# Mutating a minibinder against a starvation-inducible DNA-binding protein

Our target is the starvation-inducible DNA-binding protein from Atopostipes.

Target sequence: MVYSKTKDILNQIVADLYTMRVIVHQTHWYMRDHGFLFYHPLLDDFIDDIDDQVDEVAERLVTLDGAPYSTLQAFHENTQLEETKGTFDHTIEEQLARLLENYKKIADTLEKGIQISDEENDLVSQDMLIAIKGDVDKRIWMIQGDLGKAPGLEH

Starting binder: MVRFEDLTPDEQEDLEEFFEAFERYRGGLDPRKIRKWVRKHRKSLKFYFEGYNLSDEELEELFDDALREFLQ

Predicted complex (target, then binder):
């Protein structure tokens, strides 16, 4: 099994998704703003999606004889996402904007993975990444819509 | 059964904000969509209202009652 570049990008995606899970969980815990009763449970849905996505990517990596990152240190050392200390000082609008920025980074990495898997003729990994990117793009679209519609979220 | 009027002022305000956010996010206040969302998230919502010891059905009835008050 050769797919060495595909395995590398799958592992990058594993690190980024686990880091995103922590970022979404932190947002869930530190939310104190208007609309809490709706948005707080909504972020559990985000976490469920991320859990399904990272498991699928990691299991594909194992199928290719790869070794998924599997420690918090490895996720932290390899992620492209930036973590910050939790704080109660942010509005829901600021929190959603931060989630949006991180989801966009993940979408870019998924796009790279789609292109790399195509180049290595790993069509199974490509199909999986296309499906995951579709879900991530839908999440981005929904968050952008919220930022454009709500009072105070228009900015 | 617990009704919207039985809730604290803070809880009442939180439900009003829920309906405002739901309306923005889902494009309306369709009672069937609200019940579906409440069923999906019942564990989180029951935790918020844990002091009332609500069953799943009582939680749904509370949201139905609160929606009726919100639309007045």
């Amino acid at each position: 099994m050769v797919y060495s570049k595909t395995k590398d990008i799958l592992n990058q995606i594993v690190a980024d998704l686990y880091t995103m899970r922590v970022i979404v969980h932190q947002t869930h815990w530190y939310m104190r703003d208007h609309g809490f009763l709706f948005y707080h449970p909504l972020l559990d849905d985000f976490i469920d999606d991320i859990d399904d996505q990272v498991d699928e990517v990691a299991e594909r990596l194992v199928t290719l004889d790869g070794a998924p990152y599997s420690t918090l240190q490895a996720f932290h050392e390899n992620t492209q996402l930036e973590e910050t200390k939790g704080t109660f000082d942010h509005t829901i609008e600021e929190q959603l904007a931060r989630l949006l920025e991180n989801y966009k980074k993940i979408a870019d990495t998924l796009e790279k993975g789609i292109q790399i898997s195509d180049e290595e003729n790993d069509l199974v990994s490509q199909d999986m990444l296309i499906a995951i990117k579709g879900d991530v793009d839908k999440r981005i679209w929904m968050i952008q819509g919220d930022l454009g519609k709500a009072p105070g979220l228009e900015h | 059964m617990v009704r919207f009027e039985d809730l604290t002022p803070d809880e009442q305000e939180d439900l009003e904000e829920f309906f405002e956010a739901f309306e923005r996010y889902r494009g309306g206040l369709d009672p069937r969509k609200i019940r579906k969302w409440v069923r999906k998230h019942r564990k989180s919502l029951k935790f918020y209202f844990e002091g009332y010891n609500l069953s799943d059905e009582e939680l749904e009835e509370l949201f139905d009652d609160a929606l009726r008050e919100f639309l007045q």

Nothing here is measured: every structure and every effect on binding comes from a prediction model.

## 1. Y to L at position 25

We begin in the binder's first helix, where Y25 rests against the target's F38, L42 and M142, and we swap it for leucine. With the running best as the baseline, this mutation lowers predicted affinity.

Leucine keeps F38 and M142 and meets D146, but loses L42. It probably fills less of the site and has no polar group to compensate. We keep tyrosine.

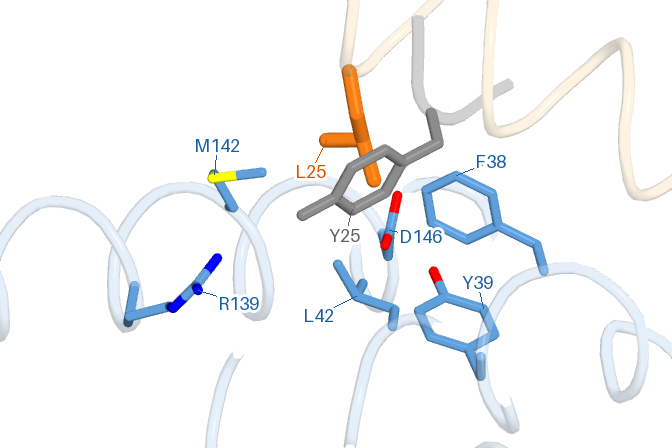
Y to L at position 25 near target F38, L42, M142 and D146, with the old side chain gray, the new one orange and the target's residues blue. Only one of the repeated predictions is pictured each time, with dashes for its possible hydrogen bonds; the text goes by what most predictions agree on, which may be fewer bonds.

## 2. F to L at position 18

On the same helix, F18 lies against the target's L37 and F38. The leucine mutant is expected to bind far less avidly than the running best.

The model can no longer place the binder reliably. Leucine is still hydrophobic, so the likely loss is the broad aromatic ring. Phenylalanine stays.

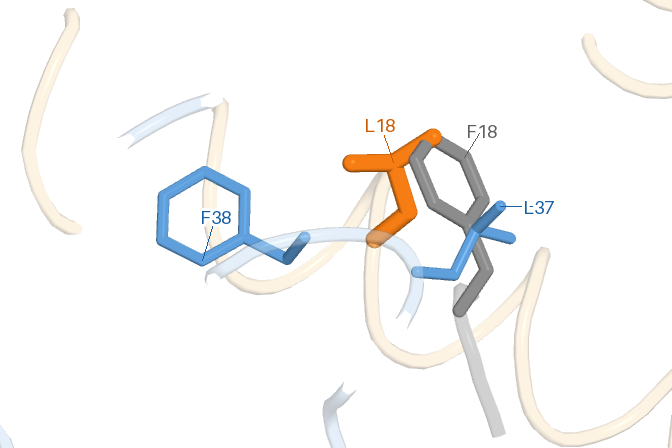
F to L at position 18, beside target L37 and F38.

## 3. Y to Q at position 25

Now Y25, with its contacts to target F38, L42 and M142, becomes glutamine. This seems to leave predicted affinity intact.

Glutamine also loses L42, but it hydrogen-bonds to D146 and the backbone of M142, while binder R24 gains a hydrogen bond to target Y39. These bonds may repay the lost packing. With no net gain, we keep tyrosine.

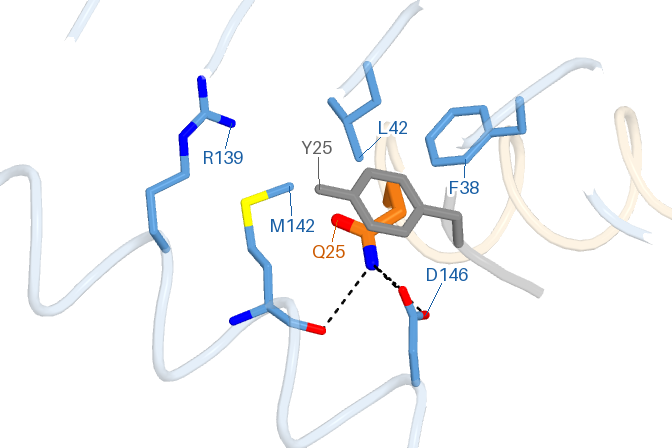
Y to Q at position 25, with target F38, L42, M142 and D146.

## 4. E to W at position 17

The binder's E17 faces a target loop, touching H34 and hydrogen-bonding to the backbone of G35. Computed for tryptophan here: essentially unaltered binding.

The ring lies against H34 and G35, and the hydrogen bond goes. Elsewhere, binder F47 meets target F36, and binder F63 meets target L37. The gains and the loss may cancel, and we leave this mutation behind.

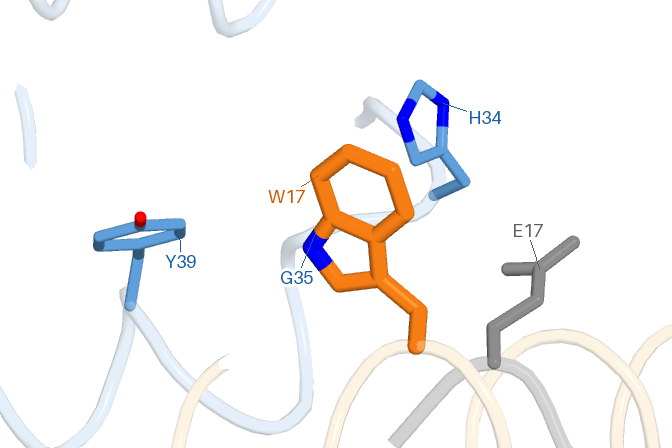
E to W at position 17, near target H34, G35 and Y39.

## 5. K to D at position 40

In the binder's second helix, K40 forms a salt bridge with target D45, and aspartate reverses its charge. Per the model, this probably does not alter affinity.

Aspartate makes no lasting contact with the target. The bridge apparently contributes little, as is common when water competes for charged groups. Lysine stays.

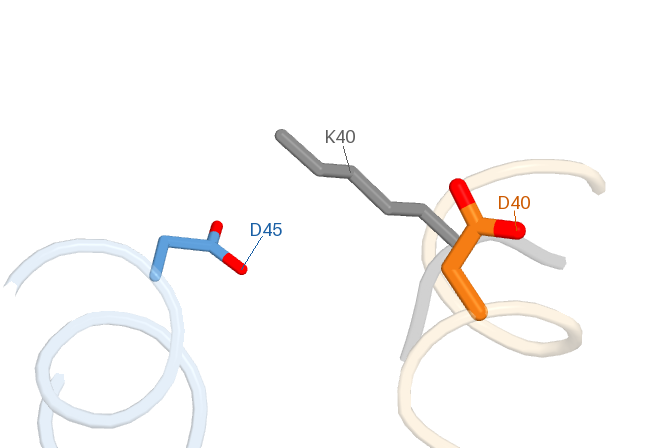
K to D at position 40, with target D45.

## 6. L to E at position 15 and A to F at position 21

Here we have two mutations in the first helix, where L15 touches target L37 and A21 touches target F38. This variant's predicted affinity sinks far below the running best.

No trustworthy complex emerges. Glutamate may put a charge against a hydrophobic surface, and phenylalanine may crowd F38, but we cannot separate the two. Neither is kept.

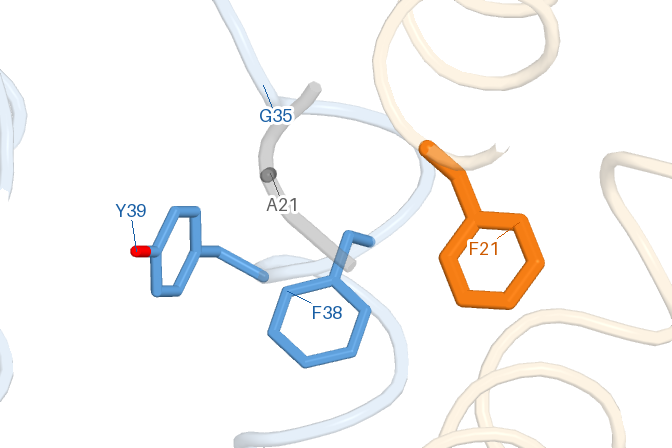
A to F at position 21 near target G35, F38 and Y39, with the variant laid onto the earlier design's pose.

## 7. A to S at position 21

This time A21, next to target F38, changes alone, to serine. Against the running best, predicted affinity stays at baseline.

Serine still touches F38, although binder E17 loses its hydrogen bond to target G35. A side chain this small probably fits much as alanine does. We keep alanine.

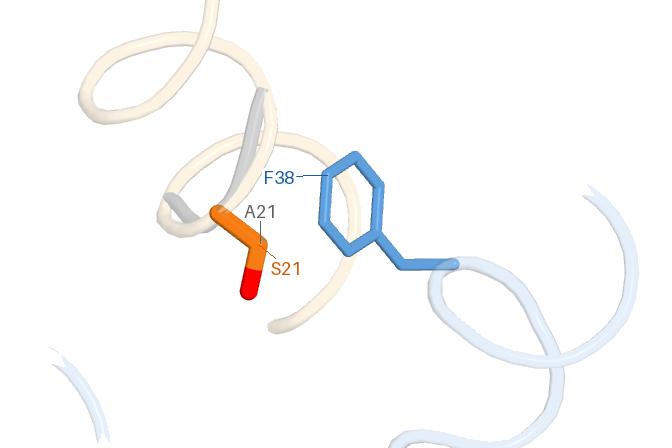
A to S at position 21 beside target F38, with the old binder laid onto the new pose.

## 8. A to W at position 21

We stay with A21 and its contact with target F38, and try tryptophan. The model says this mutant should bind less avidly than the running best.

Tryptophan reaches F38, L42 and M142, and a few contacts appear elsewhere, including binder Y25 against target W141. But binder F22 and Y25 both lose F38, and E17 loses its bond to G35. The bulk seems to displace useful neighbours, so alanine stays.

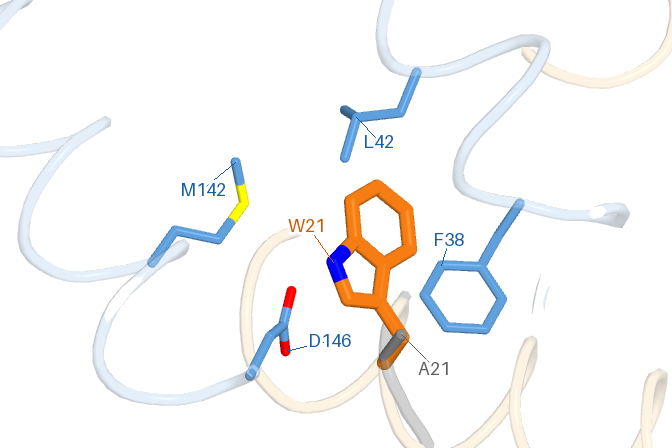
A to W at position 21 with target F38, L42, M142 and D146, the old binder laid onto the new pose.

## 9. E to I at position 17

Back to E17, which touches target H34 and bonds to the backbone of G35. Isoleucine here seems to enhance predicted affinity.

It keeps H34 and gives up the hydrogen bond, while binder D14 gains one to H34. A compact hydrophobic side chain may settle against this loop better than either glutamate or bulky tryptophan. This variant becomes the running best.

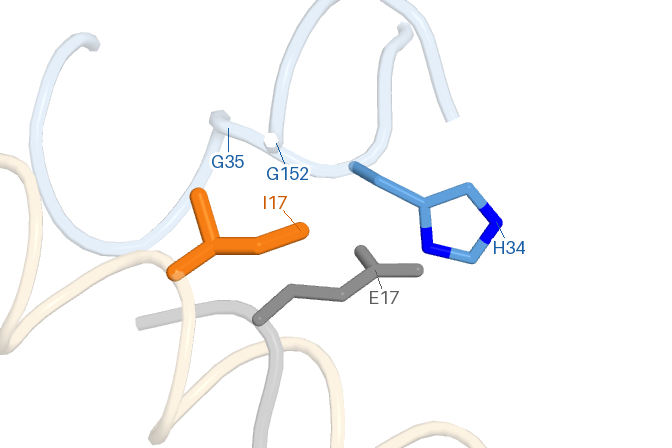
E to I at position 17, near target H34 and G35.

## 10. F to I at position 18

Next, isoleucine replaces F18, the ring against target L37 and F38. Computed for this mutation: much weaker binding.

The binder's placement becomes uncertain. As with leucine, a smaller aliphatic side chain apparently cannot stand in for the ring, and we keep phenylalanine.

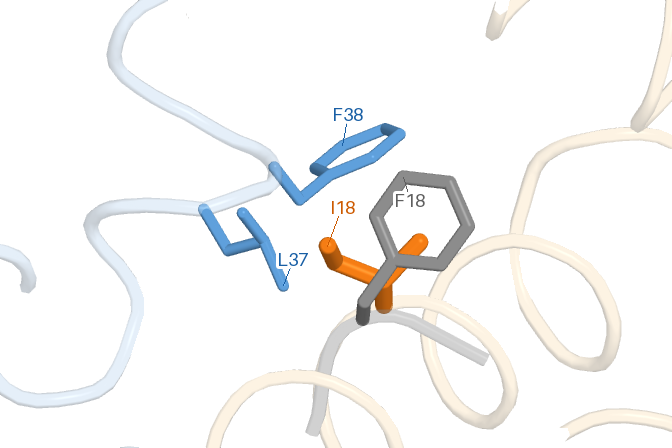
F to I at position 18 beside target L37 and F38, with the variant laid onto the earlier design's pose.

## 11. Y to W at position 25

In the running best, Y25 touches target F38, Y39, L42 and M142 and hydrogen-bonds to D146. Per the model, tryptophan here probably boosts affinity by a large margin.

It gives up Y39, keeps the rest, and reaches F46 and I143. Its larger ring likely fills the hydrophobic site more fully, while its NH can donate to D146. Leucine offers neither that reach nor that bond, and glutamine offers only the bonding. We carry W25 forward with I17.

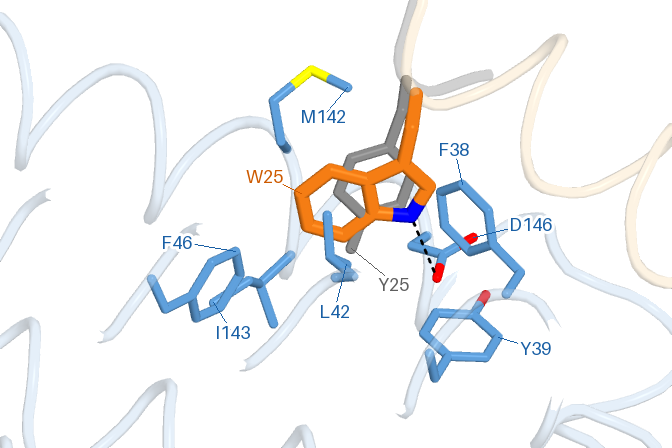
Y to W at position 25, among target F38, Y39, L42, F46, M142, I143 and D146.

## 12. F to K at position 18

Now lysine takes the place of F18 against target L37 and F38. This variant's predicted affinity falls far below the running best.

The model finds no dependable arrangement of the pair. Losing the ring may be explanation enough, and a charge against hydrophobic residues probably adds to the cost. Phenylalanine stays.

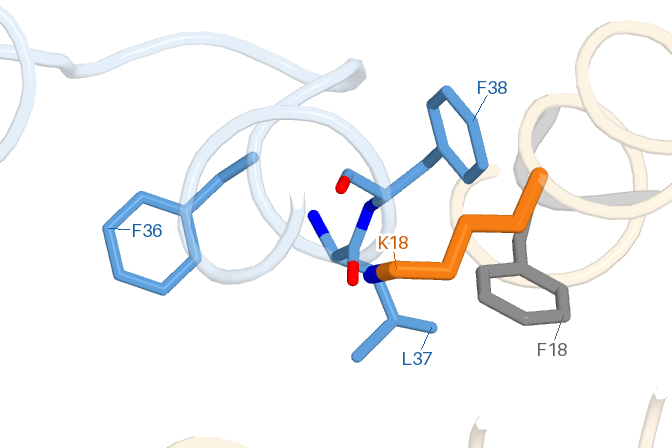
F to K at position 18 near target F36, L37 and F38, with the variant laid onto the earlier design's pose.

## 13. E to R at position 13

The binder's E13, in the first helix, only grazes target H34. With the running best as the baseline, arginine here keeps predicted affinity about level.

Arginine does settle against H34, but this contact is probably too peripheral to matter. We keep glutamate.

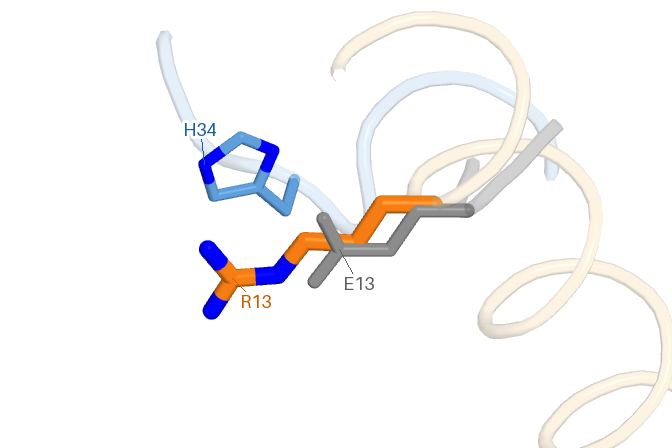
E to R at position 13, beside target H34.

## 14. L to E at position 15 and I to M at position 17

In this pair, L15 starts against target L37 and I17 against target H34. The double mutant is predicted to bind far less avidly than the running best.

The model cannot settle on a bound position. Both variants carrying E15 fare this way, which casts suspicion on a charge beside L37, though neither isolates it. We discard both mutations.

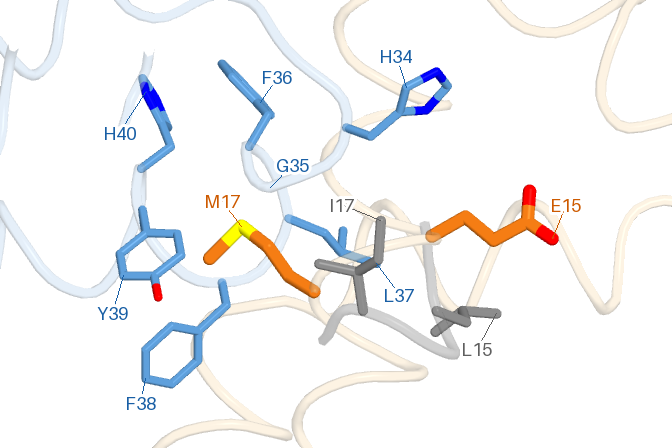
I to M at position 17 and L to E at position 15 near target H34, G35, L37 and F38, with the variant laid onto the earlier design's pose.

## 15. D to E at position 14 and R to Y at position 26

Both sites are in the binder's first helix: D14 touches and hydrogen-bonds to target H34, and R26 forms a salt bridge with target D45. Together, the mutations seem to enhance predicted affinity.

The longer E14 lies along H34, G35 and L37 and hydrogen-bonds to the backbone of G35, F36 and L37. Y26 trades the salt bridge for contact with F38. Binder I17 also gains target G35, and binder S44 gains target P41. Backbone bonding, aromatic packing or both could explain the gain, and we carry both mutations forward.

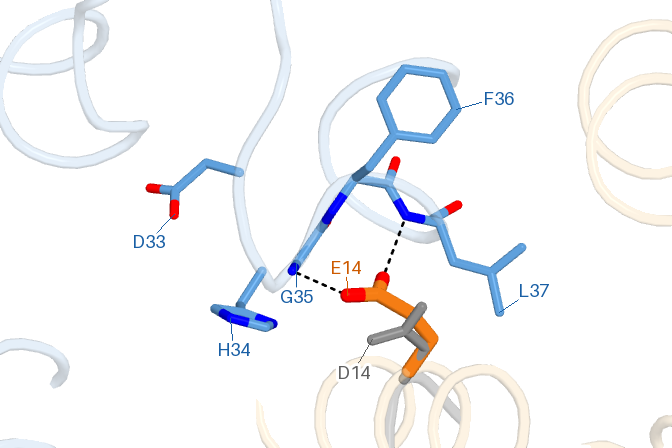
D to E at position 14, along target D33, H34, G35, F36 and L37.

## 16. L to V at position 15

Here L15, against target L37, shortens to valine. Computed for this mutation: about the same binding.

Valine still touches L37, binder W37 gains a hydrogen bond to target D45, and binder I17 loses target G35. A smaller hydrophobic side chain appears sufficient, but with no advantage we keep leucine.

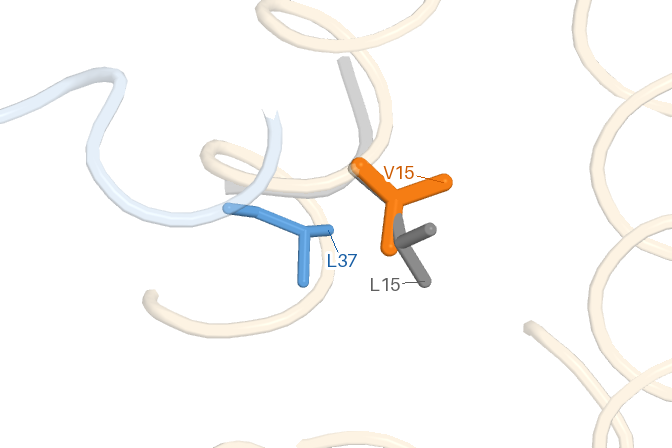
L to V at position 15, beside target L37.

## What this target wants

The overall best is variant 15, which carries E14, I17, W25 and Y26. Its interface is modelled with confidence, and it is predicted to bind far better than the starting design.

Final binder: MVRFEDLTPDEQEELEIFFEAFERWYGGLDPRKIRKWVRKHRKSLKFYFEGYNLSDEELEELFDDALREFLQ

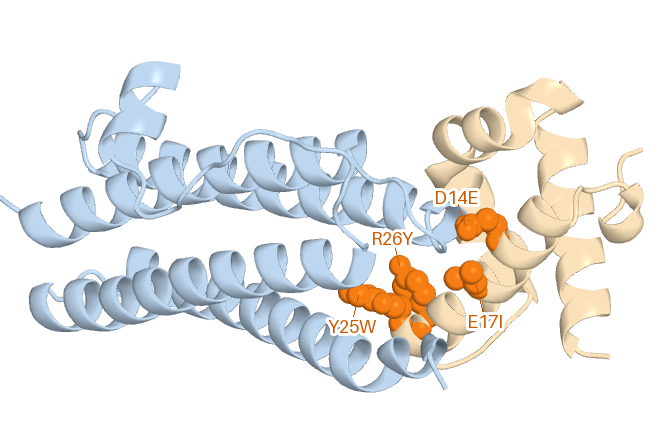
The whole final complex, with the target pale blue, the binder pale orange and the side chains that differ from the start as orange spheres.

The predictions favor a hydrophobic cover over the target's L37 and F38. Binder F18 is central, and L15, F22, W37, L45, Y48, F49 and F63 surround the same patch. Position 25 does best with tryptophan, which reaches target L42, F46, M142 and I143 while bonding to D146.

Along the target's H34 loop, they favor a compact hydrophobic residue at binder position 17. Glutamate at 14, bonding to the target's backbone, and tyrosine at 26, against F38, are favored as a pair. Charge reversals at binder positions 13 and 40 make little difference.

As for what to avoid, the predictions argue against losing the ring at binder position 18, putting leucine at 25, adding bulk at 21, where alanine or serine fits, and probably placing a charge at 15.